Scientist: The target is Arabidopsis hydroxyproline O-galactosyltransferase GALT6: NIMELPCGLTLGSHITVVGKPRAAHSEKDPKISMLKEGDEAVKVSQFKLELQGLKAVEGEEPPRILHLNPRLKGDWSGKPVIEQNTCYRMQWGSAQRCEGWRSRDDEETVDGQVKCEKWARDDSITSKEEESSKAASWWLSRLIGRSKKVTVEWPFPFTVDKLFVLTLSAGLEGYHVSVDGKHVTSFPYRTGFTLEDATGLTINGDIDVHSVFAG

The starting nanobody is: QLQLQESGPGLVKPSETLSLTCTVSGGSISSRSYYWGWIRQPPGKGLEWIGHITYSGSTYYNPSLENRVTISVDTSKNQFSLKLSSVTAADTAVYYCARGFYDYYDEVLFNHRGQGTLVTVSS

In silico complex, binder last:
């Protein structure tokens, strides 16, 4: 999927994508994890949304000014993640990985937004290591007559076969991504690229794109 | 700190074999997390992927070069190498060795590369 941005982006521009992620498929040559010995494939569900600029040289791929990569299944960590990066002339920059917890409190923000919002994670292993901090809360639960519950703040922003509305906006300090009206990630502008350089949008992978429009 | 350093002759005669070695320091070439490869840039042209070799020893080459390219690893020296046979003036380029990581969405792309070495093919 391609949308042309003939004048690039400007401060306050936004792009809206309505899409539906597809179920995982078997991938023999995964790029986001290694096959285990004896395995022929890994189950993968992932897609990318990229802002692209003009080629530096004929015959090269366009720069990927923003590479936004939700990984619903198949990431090497075994968990759903959202990875963001820039790629220029066959070289990735430093990846920003959103793994379901918020950026550190002392980390710089992007236009006042955290780089990575938090979503639900599996608590099964963590429960063992946090039992002492939960010990104080169980008496409170008993005092108010409630059983102890695992609290999930919100789910991973993308669900297989569920329509989502993603908004990508251009702020003063970086790009901001919201899904279904909730902030998910912000990606600071990287050296060497301006908003006017972002002349194309592509969307590829395990996704059915229903509409793409600019506002 | 990871460092990649290319070495080899800067001048190669036509029809001979271009041979370069990349010495890896600050990291292990045996790590299963990485793959190792070569790219080049001819004068006035864009970067061109040559090929790479994976942790398991599988090799992947640019189809336009695959009949002339061999990439190999010497784990005892923490080095990997490029051989490009039957060179012509069109193979004059700056050659870079590079490392990739199995953490990127699609095609073979690298996250670190050396400073590059010019190889001129000339009589």
């Amino acid at each position: 999927n391609i949308m042309e941005l003939p004048c690039g982006l400007t401060l306050g521009s936004h792009i809206t994508v309505v899409g539906k992620p597809r179920a995982a498929h078997s991938e023999k040559d995964p790029k986001i994890s290694m096959l285990k010995e004896g395995d022929e494939a890994v189950k993968v569900s992932q897609f990318k949304l990229e802002l692209q600029g003009l080629k530096a040289v004929e015959g090269e791929e366009p720069p990927r000014i923003l590479h936004l990569n939700p990984r619903l299944k198949g990431d090497w960590s075994g968990k759903p993640v959202i990875e963001q990066n820039t790629c220029y002339r066959m070289q990735w920059g430093s990846a920003q990985r959103c793994e379901g917890w918020r950026s550190r409190d002392d980390e710089e923000t992007v236009d006042g937004q955290v780089k990575c919002e938090k979503w639900a994670r599996d608590d099964s292993i963590t429960s063992k290591e946090e039992e002492s901090s939960k010990a104080a809360s169980w008496w409170l639960s008993r005092l108010i007559g409630r059983s102890k519950k695992v609290t999930v703040e919100w789910p991973f922003p993308f669900t297989v076969d569920k329509l989502f509305v993603l908004t990508l906006s251009a702020g003063l300090e970086g790009y901001h991504v919201s899904v279904d009206g909730k902030h998910v990630t912000s990606f600071p502008y990287r050296t060497g690229f301006t908003l006017e350089d972002a002349t194309g949008l592509t969307i590829n992978g395990d996704i059915d794109v229903h509409s793409v429009f600019a506002g | 700190q990871l460092q990649l350093q290319e070495s080899g002759p800067g001048l190669v005669k036509p029809s001979e074999t271009l041979s370069l070695t990349c010495t890896v320091s600050g990291g292990s070439i045996s790590s299963r997390s990485y793959y190792w490869g070569w790219i080049r840039q001819p004068p006035g042209k864009g970067l061109e992927w040559i090929g790479h070799i994976t942790y398991s020893g599988s090799t992947y080459y640019n189809p336009s070069l695959e009949n002339r390219v061999t990439i190999s690893v010497d784990t005892s020296k923490n080095q990997f190498s490029l051989k490009l046979s039957s060179v012509t003036a069109a193979d004059t380029a700056v050659y870079y060795c590079a490392r990739g990581f199995y953490d990127y969405y699609d095609e073979v792309l690298f996250n670190h590369r050396g400073q590059g070495t010019l190889v001129t093919v000339s009589s």

Where does it sit?

Colleague: Across target strands and loops, mainly using CDR3. With each chain numbered sequentially, binder F110 pairs its backbone with target M90 and W92, and binder E107 forms a salt bridge with target R64. All structures and outcomes here are computed, so experiments might disagree.

Scientist: In CDR3, D106 only grazes target K31. Is D106K affinity-enhancing, affinity-reducing or affinity-neutral?

Colleague: Slightly affinity-enhancing, by prediction, so it enters the parent sequence. The lysine has no lasting target contact, leaving the gain unexplained.

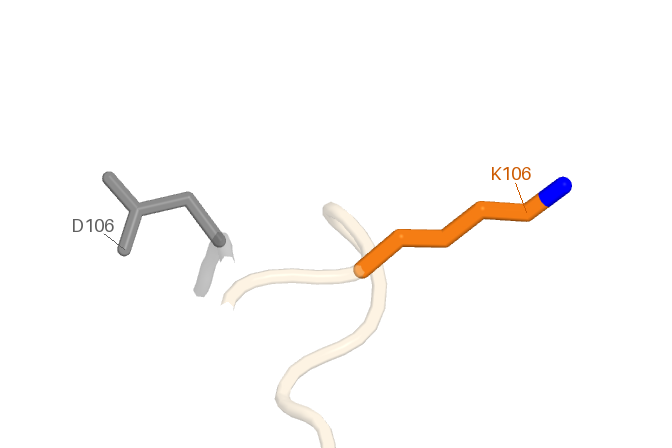
D106K, with the old side chain gray and the new one orange; target residues, blue in close-ups, are too distant to appear. The close-ups each come from a single predicted structure, whose polar contacts are dashed; a bond that most other predictions lack is treated as absent in the text.

Scientist: CDR3's Y105 lies against target K48, N204 and G205, hydrogen-bonding to the backbone of the latter two. Does Y105L damage binding?

Colleague: It doesn't; predicted binding is stable, and the parent sequence stays. In a shifted pose, leucine meets target Q46 and K48, while binder Y102 and Y104 reach target I32. That packing may offset the lost hydrogen bonds.

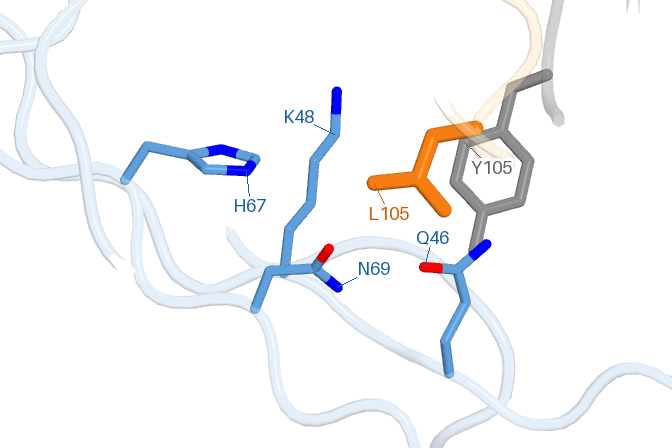
Y105L beside target Q46, K48, H67 and N69.

Scientist: CDR1's R32 touches target K36 and forms a salt bridge with target D39. Does the R32L candidate hold on as well?

Colleague: Yes, about as well in the prediction, though it isn't kept. Leucine only brushes target M34 and K36. New contacts from binder Y55 to target M34 and L35 may compensate for the salt bridge.

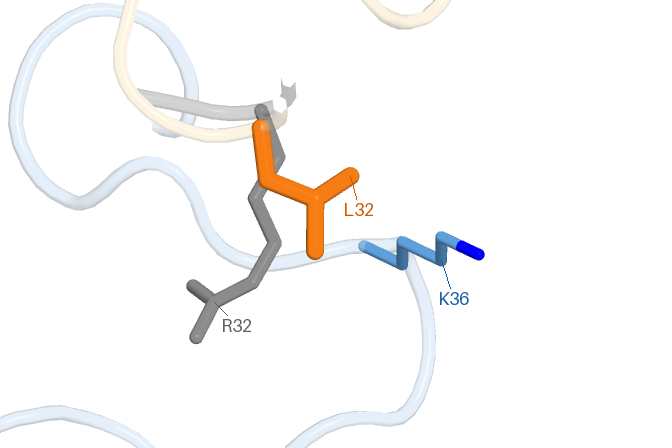
R32L beside target K36.

Scientist: Binder S33, also in CDR1, rests on target M34. Does binding survive S33I intact?

Colleague: Yes, intact as modelled, and the parent sequence is unchanged. The pose moves and isoleucine hardly reaches target M34, so its extra hydrophobic surface probably goes unused.

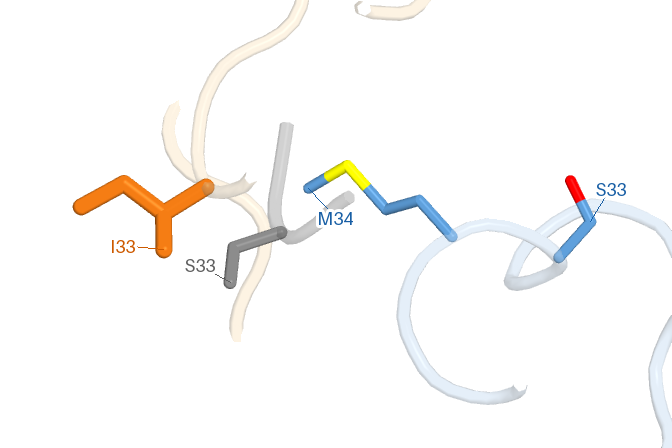
Binder S33I beside target S33 and M34.

Scientist: Return to binder Y105, against target K48, N204 and G205. Briefly, what is the expected effect of Y105W?

Colleague: It is expected to enhance binding greatly, and joins the parent sequence. Tryptophan keeps those neighbours and adds target Q46 and F47. Its broad indole ring plausibly covers this surface better than tyrosine or leucine. The pose also shifts, bringing CDR2's Y55 onto target M34 and its Y60 onto target K31.

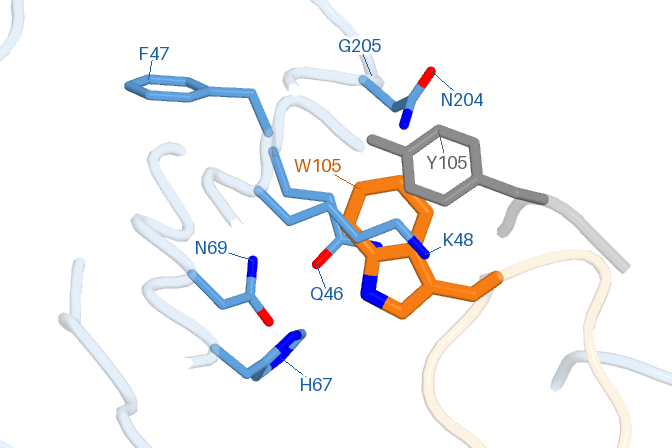
Y105W among target Q46, F47, K48, N204 and G205.

Scientist: CDR2's H52 skims target K31, and binder W105 covers the patch just described. How would you categorise H52V with W105Y?

Colleague: Affinity-reducing, as computed; neither is kept. Valine grazes target I32 and L35. Tyrosine hydrogen-bonds to target Q46, N69 and the backbone of F47 and K48, but leaves N204 and G205. Losing the larger ring is the likely cost, although H52V may contribute.

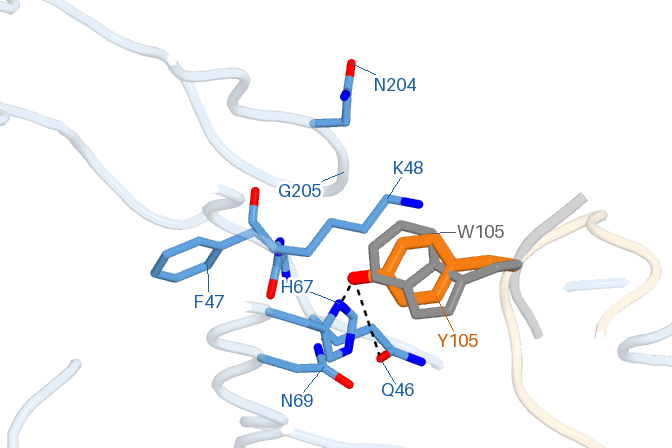
W105Y among target Q46, F47, K48, N69, N204 and G205.

Scientist: CDR3's L109 nestles against target C87, M90 and W92. Assess whether L109T damages binding.

Colleague: It does; predicted binding suffers badly, so leucine stays. This candidate cannot be placed reliably, so its contacts are unknown. Threonine may be too short and polar for that hydrophobic patch.

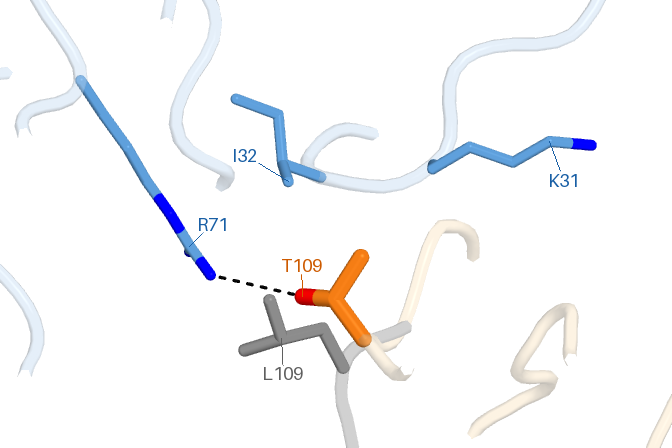
L109T, with the old binder laid onto the new pose, near target K31, I32 and R71.

Scientist: With L109D replacing that same leucine, does the nanobody still hold on as well?

Colleague: No, it is predicted to hold on far less well, and the replacement is dropped. The pose changes, and aspartate retains target W92 but loses C87 and M90. Burying a carboxylate among nonpolar groups is probably costly.

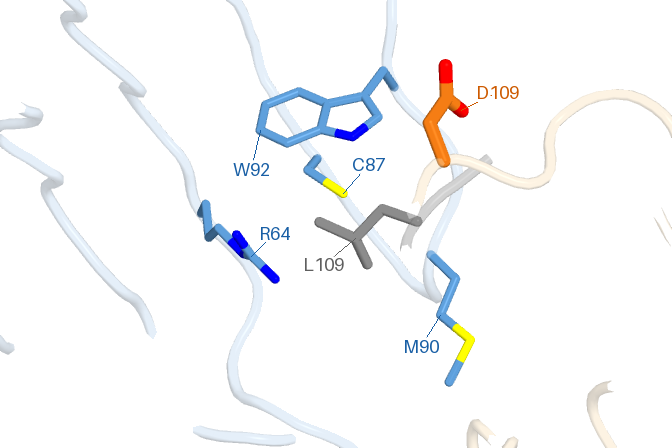
L109D beside target R64, C87, M90 and W92.

Scientist: And does binding survive L109R, at the same patch, intact?

Colleague: No, modelled binding weakens sharply, and leucine remains. There is no trustworthy pose to inspect. With threonine and aspartate, this suggests the patch needs hydrophobic bulk, which neither a small polar residue nor a charged one replaces.

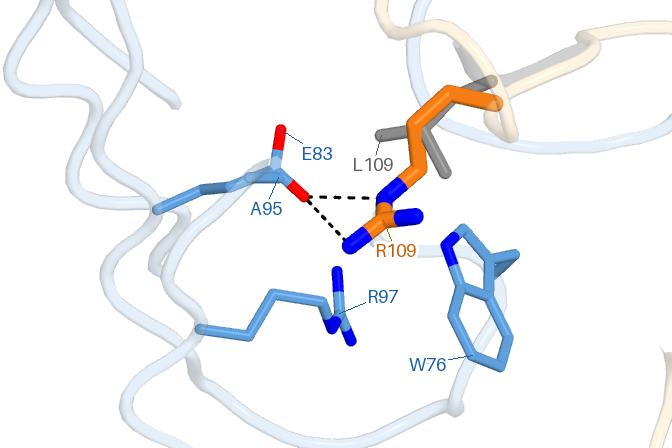
L109R, with the old binder laid onto the new pose, near target W76, E83, A95 and R97.

Scientist: CDR3's D103 hydrogen-bonds through its backbone to target Q46. In short, what should D103Y do?

Colleague: It is expected to diminish binding greatly, so it is set aside. Tyrosine leans on target W92 and its backbone pairs with target K31 instead, while binder Y55 loses target M34 and K36. The bulky ring may disturb how the loops sit.

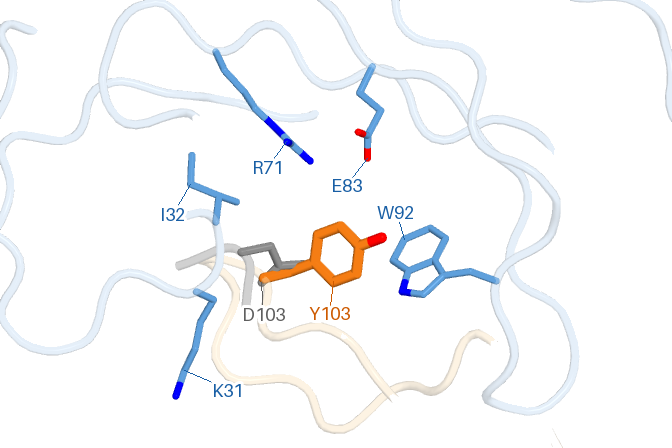
D103Y among target K31, I32, R71, E83 and W92.

Scientist: In CDR3, F101 lies on target W76, and N111 lightly touches target Q91 and W92. Categorise F101R together with N111D.

Colleague: Slightly affinity-enhancing, by prediction; both enter the parent sequence. Arginine still lies on target W76, as its flat guanidinium group can on aromatic rings, and aspartate remains marginal at target Q91 and W92. These contacts don't explain the gain, and neither replacement can be credited alone.

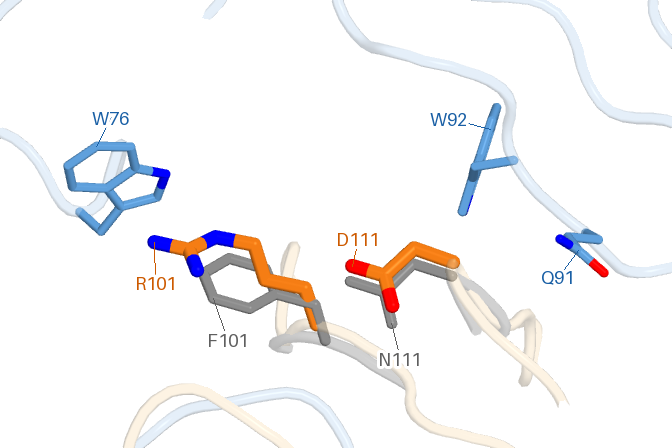
F101R and N111D with target W76, Q91 and W92.

Scientist: Binder R101 rests on target W76, while binder W105 covers its patch and now hydrogen-bonds to target Q46 and N69. Does R101M with W105N damage binding?

Colleague: It does; computed binding suffers heavily, and the parent sequence stands. In a shifted pose, methionine only skims target K31, and asparagine scarcely reaches target K31, K48 and N204. Losing the indole probably matters, but the two effects cannot be separated.

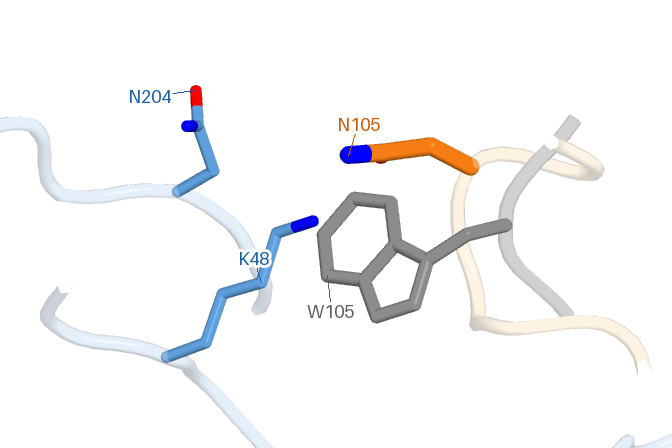
W105N beside target K48 and N204.

Scientist: Binder R32 now only brushes target M34. Does the R32I candidate hold on as well as before?

Colleague: Yes, about as well by prediction, and arginine stays. Isoleucine touches target M34 just as faintly. Together with R32L, this suggests the position contributes little.

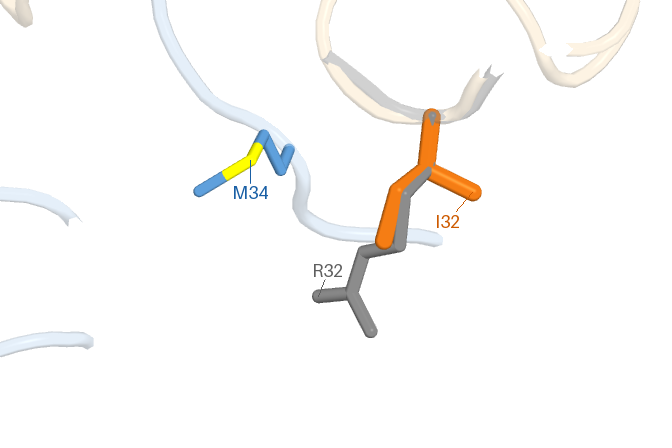
R32I beside target M34.

Scientist: CDR3's Y102 lies along target I32, S33 and M34. Does binding survive Y102S intact?

Colleague: No, predicted binding weakens greatly, so tyrosine stays. Serine contacts target K31 instead, and binder Y55 loses its hydrogen bond to the backbone of target M34. Serine is probably too small to span that target loop.

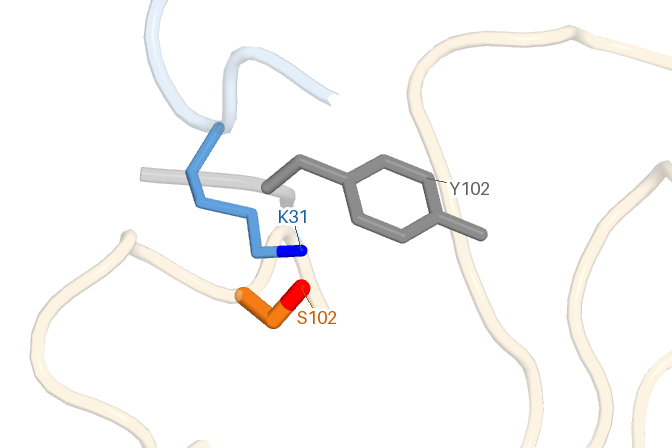
Y102S beside target K31.

Scientist: Which candidate is best overall?

Colleague: The one carrying F101R, Y105W, D106K and N111D, predicted to bind far better than the start, with a confidently modelled interface: QLQLQESGPGLVKPSETLSLTCTVSGGSISSRSYYWGWIRQPPGKGLEWIGHITYSGSTYYNPSLENRVTISVDTSKNQFSLKLSSVTAADTAVYYCARGRYDYWKEVLFDHRGQGTLVTVSS

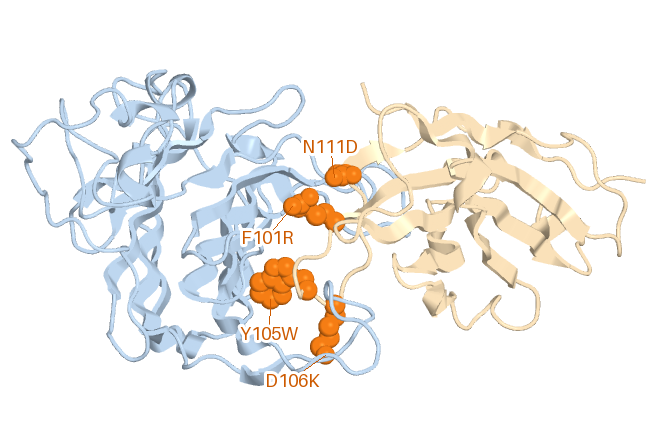
The final complex, with the target pale blue, the binder pale orange and side chains that differ from the start as orange spheres.

Scientist: What does this target want from a binder?

Colleague: The predictions favor a CDR3 with large, well-placed packing side chains: tryptophan at 105 across target Q46, F47, K48, N204 and G205; leucine at 109 against target C87, M90 and W92; and tyrosine at 102 along target I32 to M34. They also prefer aspartate to bulky tyrosine at binder position 103.

Binder E107's salt bridges to target K48 and R64, and binder F110's backbone pairing, appear to support these anchors, though no candidate tests them. Binder R101 with D111, and K106, bring only small predicted gains.

The predictions argue against small polar or charged residues at binder position 109, and against small polar ones at 102 and probably 105. Adding hydrophobic side chains at CDR1 positions 32 and 33 brings no computed benefit.